The starting design was a nanobody (VHH) set against a Mop domain-containing protein from Bacteroidota, modelled with the sequence below, which may be a single domain of that protein.

Target: MNILNGKIVEIKQSGALLLVKIENNNTLFTSIIIEDSEQNKQLEIGKNVRFSFKETEVIISKTSELKISLQNQIHCKVTAIAIGELLAEIILNFNQQLITSLITANACNQLGLQVNDDVVALIKTNEINIRTND

Starting nanobody: QVQLVESGGGLVQAGGSLRLSCAASGSIFSIDRMGWYRQAPGKQRELVAAIHSSGITAYADSVKGRFTISRDNAKNTVYLQMNSLKPGDTAVYYCNLLAELRSDGEEYWGQGTQVTVSS

This is the structural model for those sequences.
């Protein structure tokens, strides 16, 4: 599980949907959530929150400036790689913070990933969960 | 509830060594990652080293070759061996734990231990 801290800087609502923008170290993350819990109703601009996303939901691209629907495009450096039989664990550094991506061994080999590569981590807005720091 | 206890900080001359330890206690289902961050006065907190449950390690470029992270899974303890210390390594060092308790992962921080490297 990836966990980061940030501050809510924008909230937009349409029906039960909330679009939330969170600033982490001058980088914006976007999450889309359903406002159907008391915890989600406590979200407000300026609040410090934790946000999380699964390692399996972190896509890696060696190409920057992609024209795709993944709104969270995070510039990272590869700091470690562990390749197993089926899966590869990729450790990314983002502004002194760690993001882990779990991809197939084949995908890792096809991308030619190496330690110190500059990459883009891609995370879909609906895969980001938000929690208050109660 | 999870608690982190750091030890091993202190004052050391440049070129010297210190060994930090951090023990995790409480109801922990599994540990995903343990690590060390540091923060000097007026600076942003930065990654030093981390060790994942798989055994994979990550280091900041500034400490590669000088610092070694290791863990004892039976004790839920992480160690940071710091060799060839420089005055620029002076900071508060924080233990970091990413763990699963029951359902989702939780992140925990220690209180920090001061490391001071004199020239």

Residues are numbered sequentially along each chain, without an antibody numbering scheme. All structures and effects described here were computed, and none was measured by experiment.

The nanobody lay mostly across the target's strands. In CDR2, its I56 rested on target A80, I81, A82 and I91, H52 met target I91 and T100, and S54 hydrogen-bonded to target E89. In CDR3, its L98 touched target I3, the G105 backbone bonded to target R131, and E106 paired with target R50 and R131. Framework residues E46 and L47 sat against a target loop at Q96. In CDR1, R33 leaned on the target's own L98, and D32 lay near the like charge of target E55. This design was the first reference, and each mutant was made from, and compared with, the reference of the time.

The first mutant carried R33L in CDR1, where the arginine had lain against target L98. By the model, it was less likely to bind. No reliable pose emerged, so the cause is uncertain. Leucine might seem a natural partner for another leucine, but arginine's long aliphatic stem may have reached the target where a shorter, branched side chain could not.

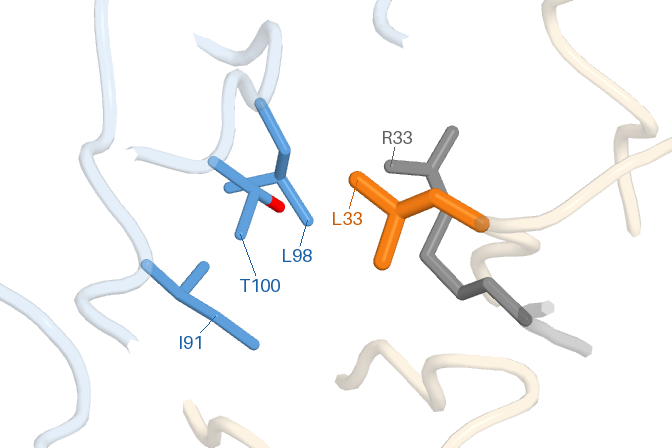
R33L with target I91, L98 and T100, showing the old side chain in gray, the new one in orange and the target's residues in blue. Only one of the repeated predictions is pictured each time, with dashes for its possible hydrogen bonds; the text counts only contacts that most of the models share.

E106Q replaced the CDR3 glutamate that formed salt bridges with target R50 and R131. The substitution was computed to be strongly unfavorable, and the nanobody could not be placed with confidence. Glutamine keeps nearly the same size and shape but drops the charge, which suggests that this pair of arginines needed a negative partner and that neutral hydrogen bonding was not enough.

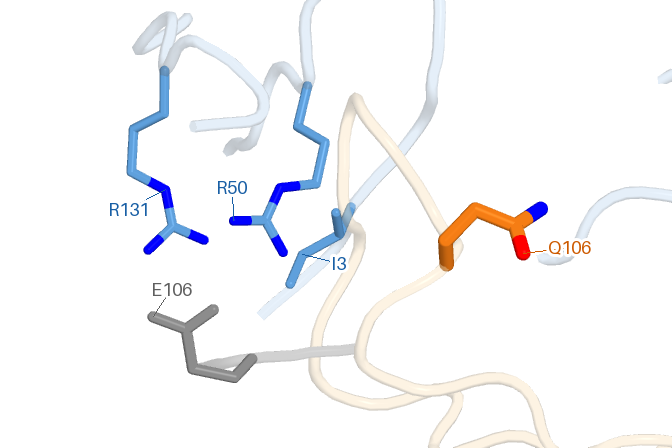
E106Q with target I3, R50 and R131.

S54A removed the CDR2 hydroxyl that hydrogen-bonded to target E89. The model made this mutant much less likely to bind and gave it no dependable pose. Since serine and alanine differ only by that hydroxyl, its bond to the carboxylate probably helped to fix the loop on the target.

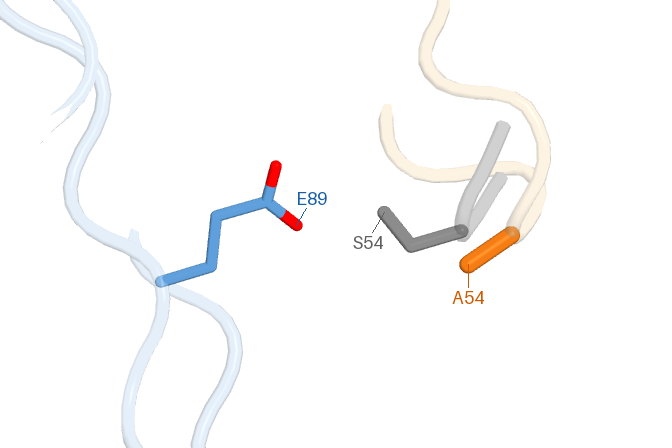
S54A with target E89.

H52A shortened another CDR2 residue, the histidine that lay on target I91 and hydrogen-bonded to T100. The computed effect was highly unfavorable, with no convincing complex. A lone methyl group would probably leave a gap over I91, although this mutant could not separate the loss of packing from the loss of the hydrogen bond.

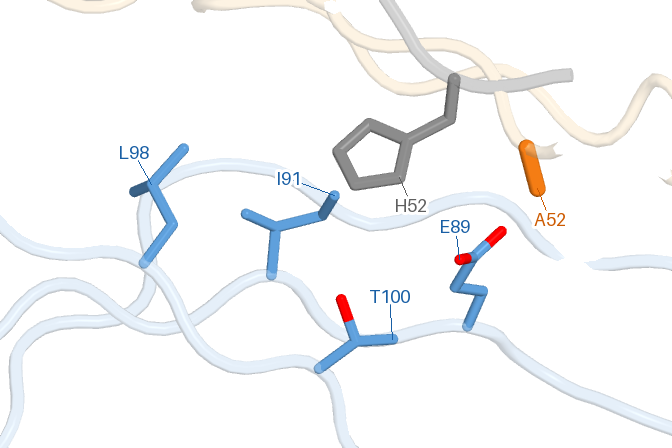
H52A with target E89, I91, L98 and T100.

H52R put a long, positive side chain in place of the same histidine, next to target I91 and T100. This mutant was far less likely to bind, by the model, and its placement was uncertain. Bulk alone evidently did not satisfy the position. A charged guanidinium group may have been too large, or too costly to strip of water, beside the hydrophobic I91.

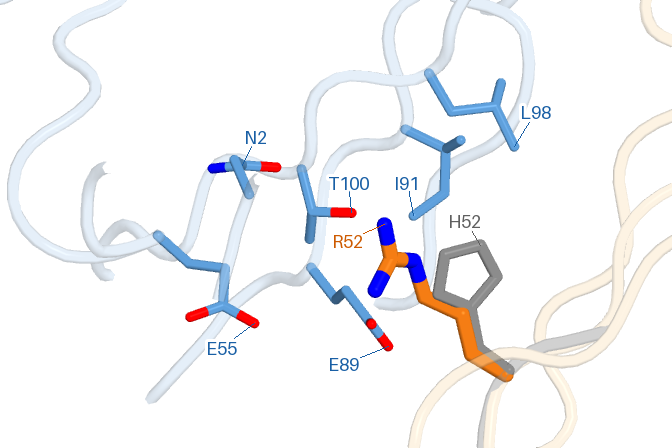
H52R with target N2, E55, E89, I91, L98 and T100.

L98I changed the branching of the nanobody's CDR3 leucine, which touched target I3. The computed likelihood of binding was essentially unchanged, and the substitution was not kept. Isoleucine still rested on I3. Elsewhere, nanobody D32 gained a hydrogen bond to the backbone of target M1, and the bond from nanobody L47 to target Q96 became one between the two backbones. The contact with I3 seemed to accept either aliphatic shape.

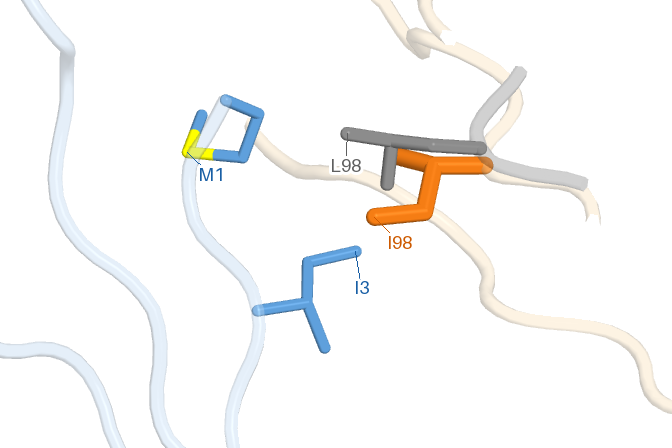
L98I in the nanobody with target M1 and I3.

The next mutant combined S53G and I56L in CDR2. S53 had no lasting contact with the target, while I56 covered target A80, I81, A82 and I91. The pair was computed to be favorable, and this mutant became the reference. L56 kept the isoleucine's partners and also reached target E89, G53 remained without a stable contact, and the backbone hydrogen bond from nanobody L47 to target Q96 disappeared. Leucine branches farther from the backbone and may have fitted the patch better, while glycine may have eased the turn of the loop. This comparison alone could not divide the credit.

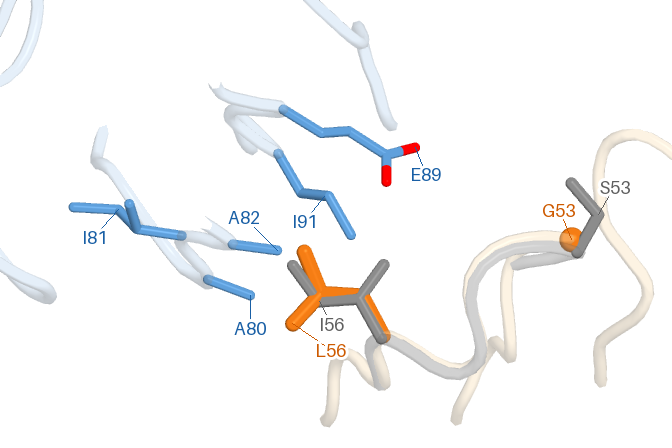
I56L and S53G with target A80, I81, A82, E89 and I91.

L56F placed an aromatic ring where the leucine met target A80, I81, A82, E89 and I91. By the model, binding became much less likely, and no trustworthy pose was found. The patch is built largely from strand residues and probably had little room to give, so a broad, rigid ring may have pushed CDR2 away.

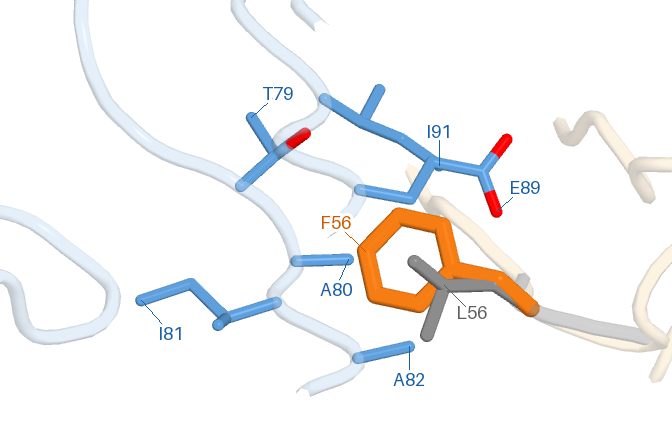
L56F with target T79, A80, I81, A82, E89 and I91.

A50V enlarged a CDR2 alanine of the nanobody that only grazed target L98. It was computed to be markedly unfavorable and left the binding mode unresolved. A light contact need not mean spare room: valine's extra methyl groups may have crowded either the target or neighboring nanobody side chains.

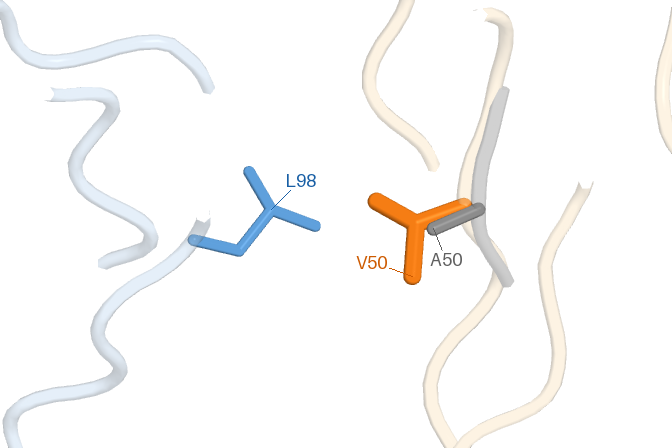
A50V with target L98.

D104G stripped the side chain from a CDR3 aspartate that just brushed target M1. The mutant was more likely to bind, by the model, and took over as the reference. G104 made no persistent contact, although nanobody L47 regained its backbone hydrogen bond to target Q96. The local contacts did not explain the gain. Glycine may have let CDR3 bend more comfortably, or it may have helped to lose a charge that had no partner.

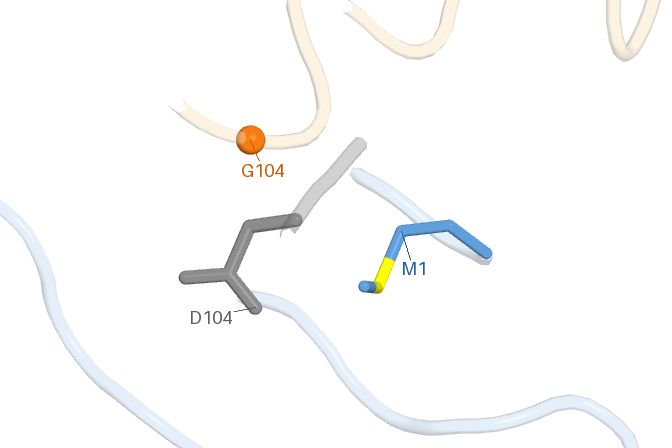
D104G with target M1.

L56I restored the original isoleucine in place of the leucine lying on target A80, I81, A82, E89 and I91, this time with G53 and G104 present. The reversal was computed to be unfavorable, so leucine stayed. I56 held the hydrophobic contacts but no longer reached E89, and nanobody H52 lost its hydrogen bond to target T100. As a single substitution, it showed that leucine was preferred to isoleucine in this background, perhaps because its shape seated the loop better.

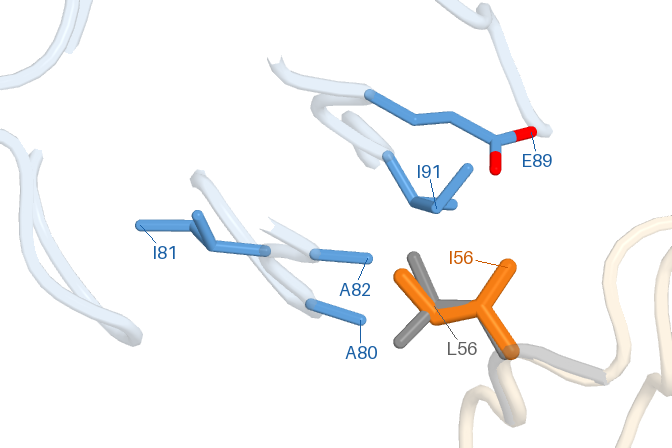
L56I with target A80, I81, A82, E89 and I91.

L56V and T57I were made together, changing that same leucine and the adjacent threonine, which had only a glancing contact with target A80. The model rated the mutant about as likely to bind as the reference, and neither substitution was carried forward. V56 touched only target A82 and I91, and I57 still merely skimmed A80. The smaller footprint carried no evident cost, which the contacts did not explain. I57 may have compensated, but neither substitution was tested alone, and contact with E89 from position 56 could not be called essential.

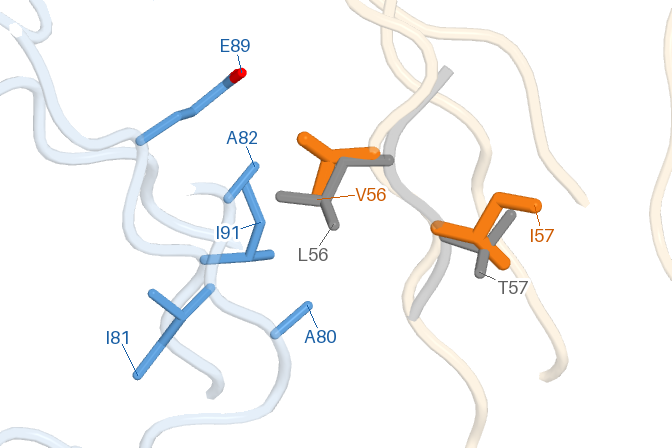
L56V and T57I with target A80, I81, A82, E89 and I91.

E106W and E107H replaced adjacent CDR3 glutamates. In the reference, E106 paired with target R50 and R131, and E107 hydrogen-bonded to target N5. Together the substitutions were computed to be very unfavorable, and the model could not settle on a pose. Losing the charge at 106 was a plausible cause, given E106Q, but the bulk of tryptophan and the change at 107 could also have contributed.

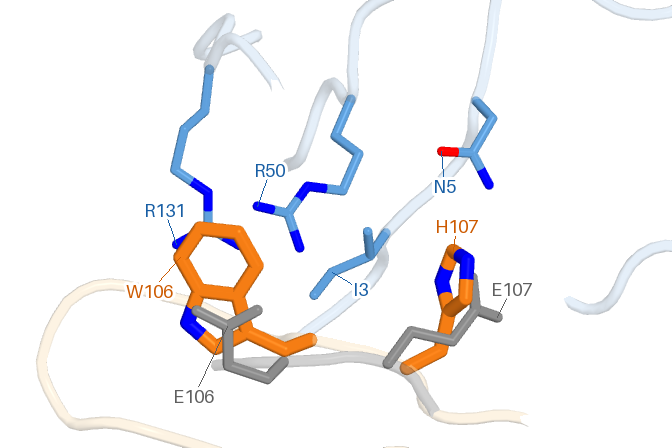
E106W and E107H with target I3, N5, R50 and R131.

G105H added a side chain to the CDR3 glycine whose backbone hydrogen-bonded to target R131. By the model, the mutant was more likely to bind, and it became the new reference. H105 preserved the backbone bond and laid its side chain against target M1, while nanobody E107 lost its bond to target N5. The added packing on methionine probably outweighed that loss.

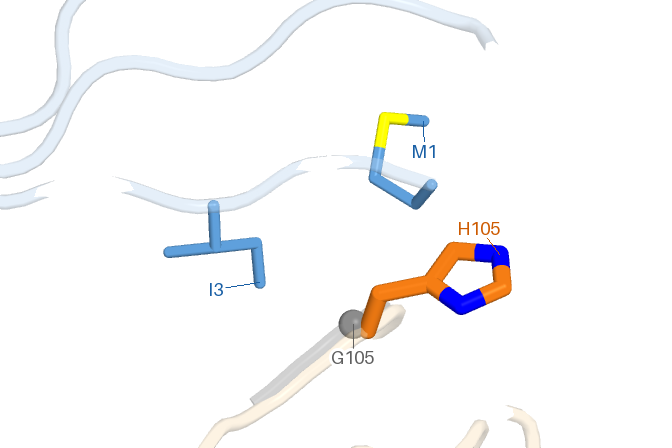
G105H with target M1 and I3.

H52M exchanged the CDR2 histidine, with its packing on target I91 and hydrogen bond to T100, for methionine. The substitution was computed to be favorable and was kept. M52 stayed against I91 and made no bond to T100, so that bond was dispensable. Taken with H52A and H52R, this suggested that the position needed an uncharged side chain large enough to cover I91, and that flexible, nonpolar methionine did the job better than histidine.

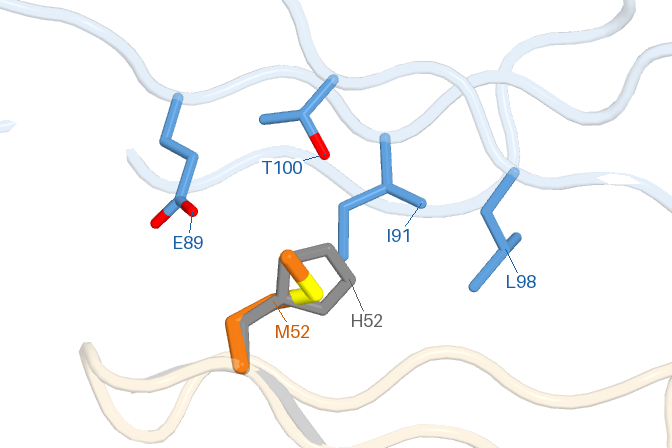
H52M with target E89, I91, L98 and T100.

That mutant was the best design overall, carrying H52M, S53G, I56L, D104G and G105H.

Final nanobody: QVQLVESGGGLVQAGGSLRLSCAASGSIFSIDRMGWYRQAPGKQRELVAAIMGSGLTAYADSVKGRFTISRDNAKNTVYLQMNSLKPGDTAVYYCNLLAELRSGHEEYWGQGTQVTVSS

By the model, it was far more likely to bind than the starting design, and its interface was predicted with confidence. Alongside the main CDR2 and CDR3 contacts, its A58 rested on target T79 and I91, its framework D61 formed a salt bridge with target K77, and E46 and L47 still met target Q96.

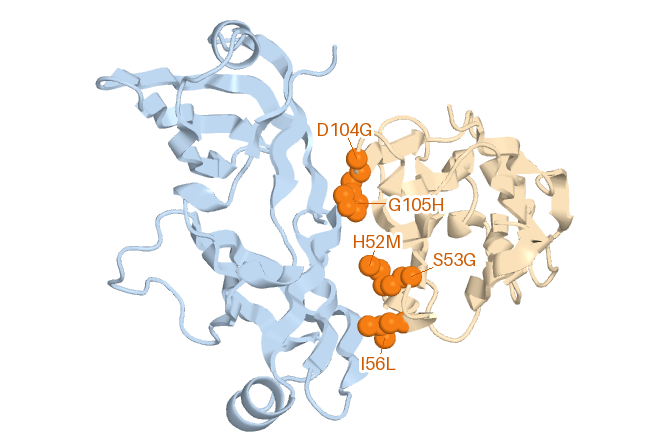
The whole final complex, with the target in pale blue, the nanobody in pale orange and the side chains that differ from the start as orange spheres.

For this target, the predictions favored flexible, medium-sized hydrophobic side chains over the strand patch from A80 to A82 and I91, with methionine at nanobody position 52 and leucine at 56. They also favored two polar anchors, a serine hydroxyl at 54 for target E89 and a negative charge at 106 for target R50 and R131. Toward the target's N-terminus, they favored histidine at 105 against M1 and glycine at 104, and accepted leucine or isoleucine at 98 against I3. Near target L98, they preferred keeping nanobody R33 and the small A50. The choices they counted against were alanine or arginine at 52, phenylalanine or isoleucine at 56, valine at 50, leucine at 33, and removal of either the hydroxyl at 54 or the charge at 106.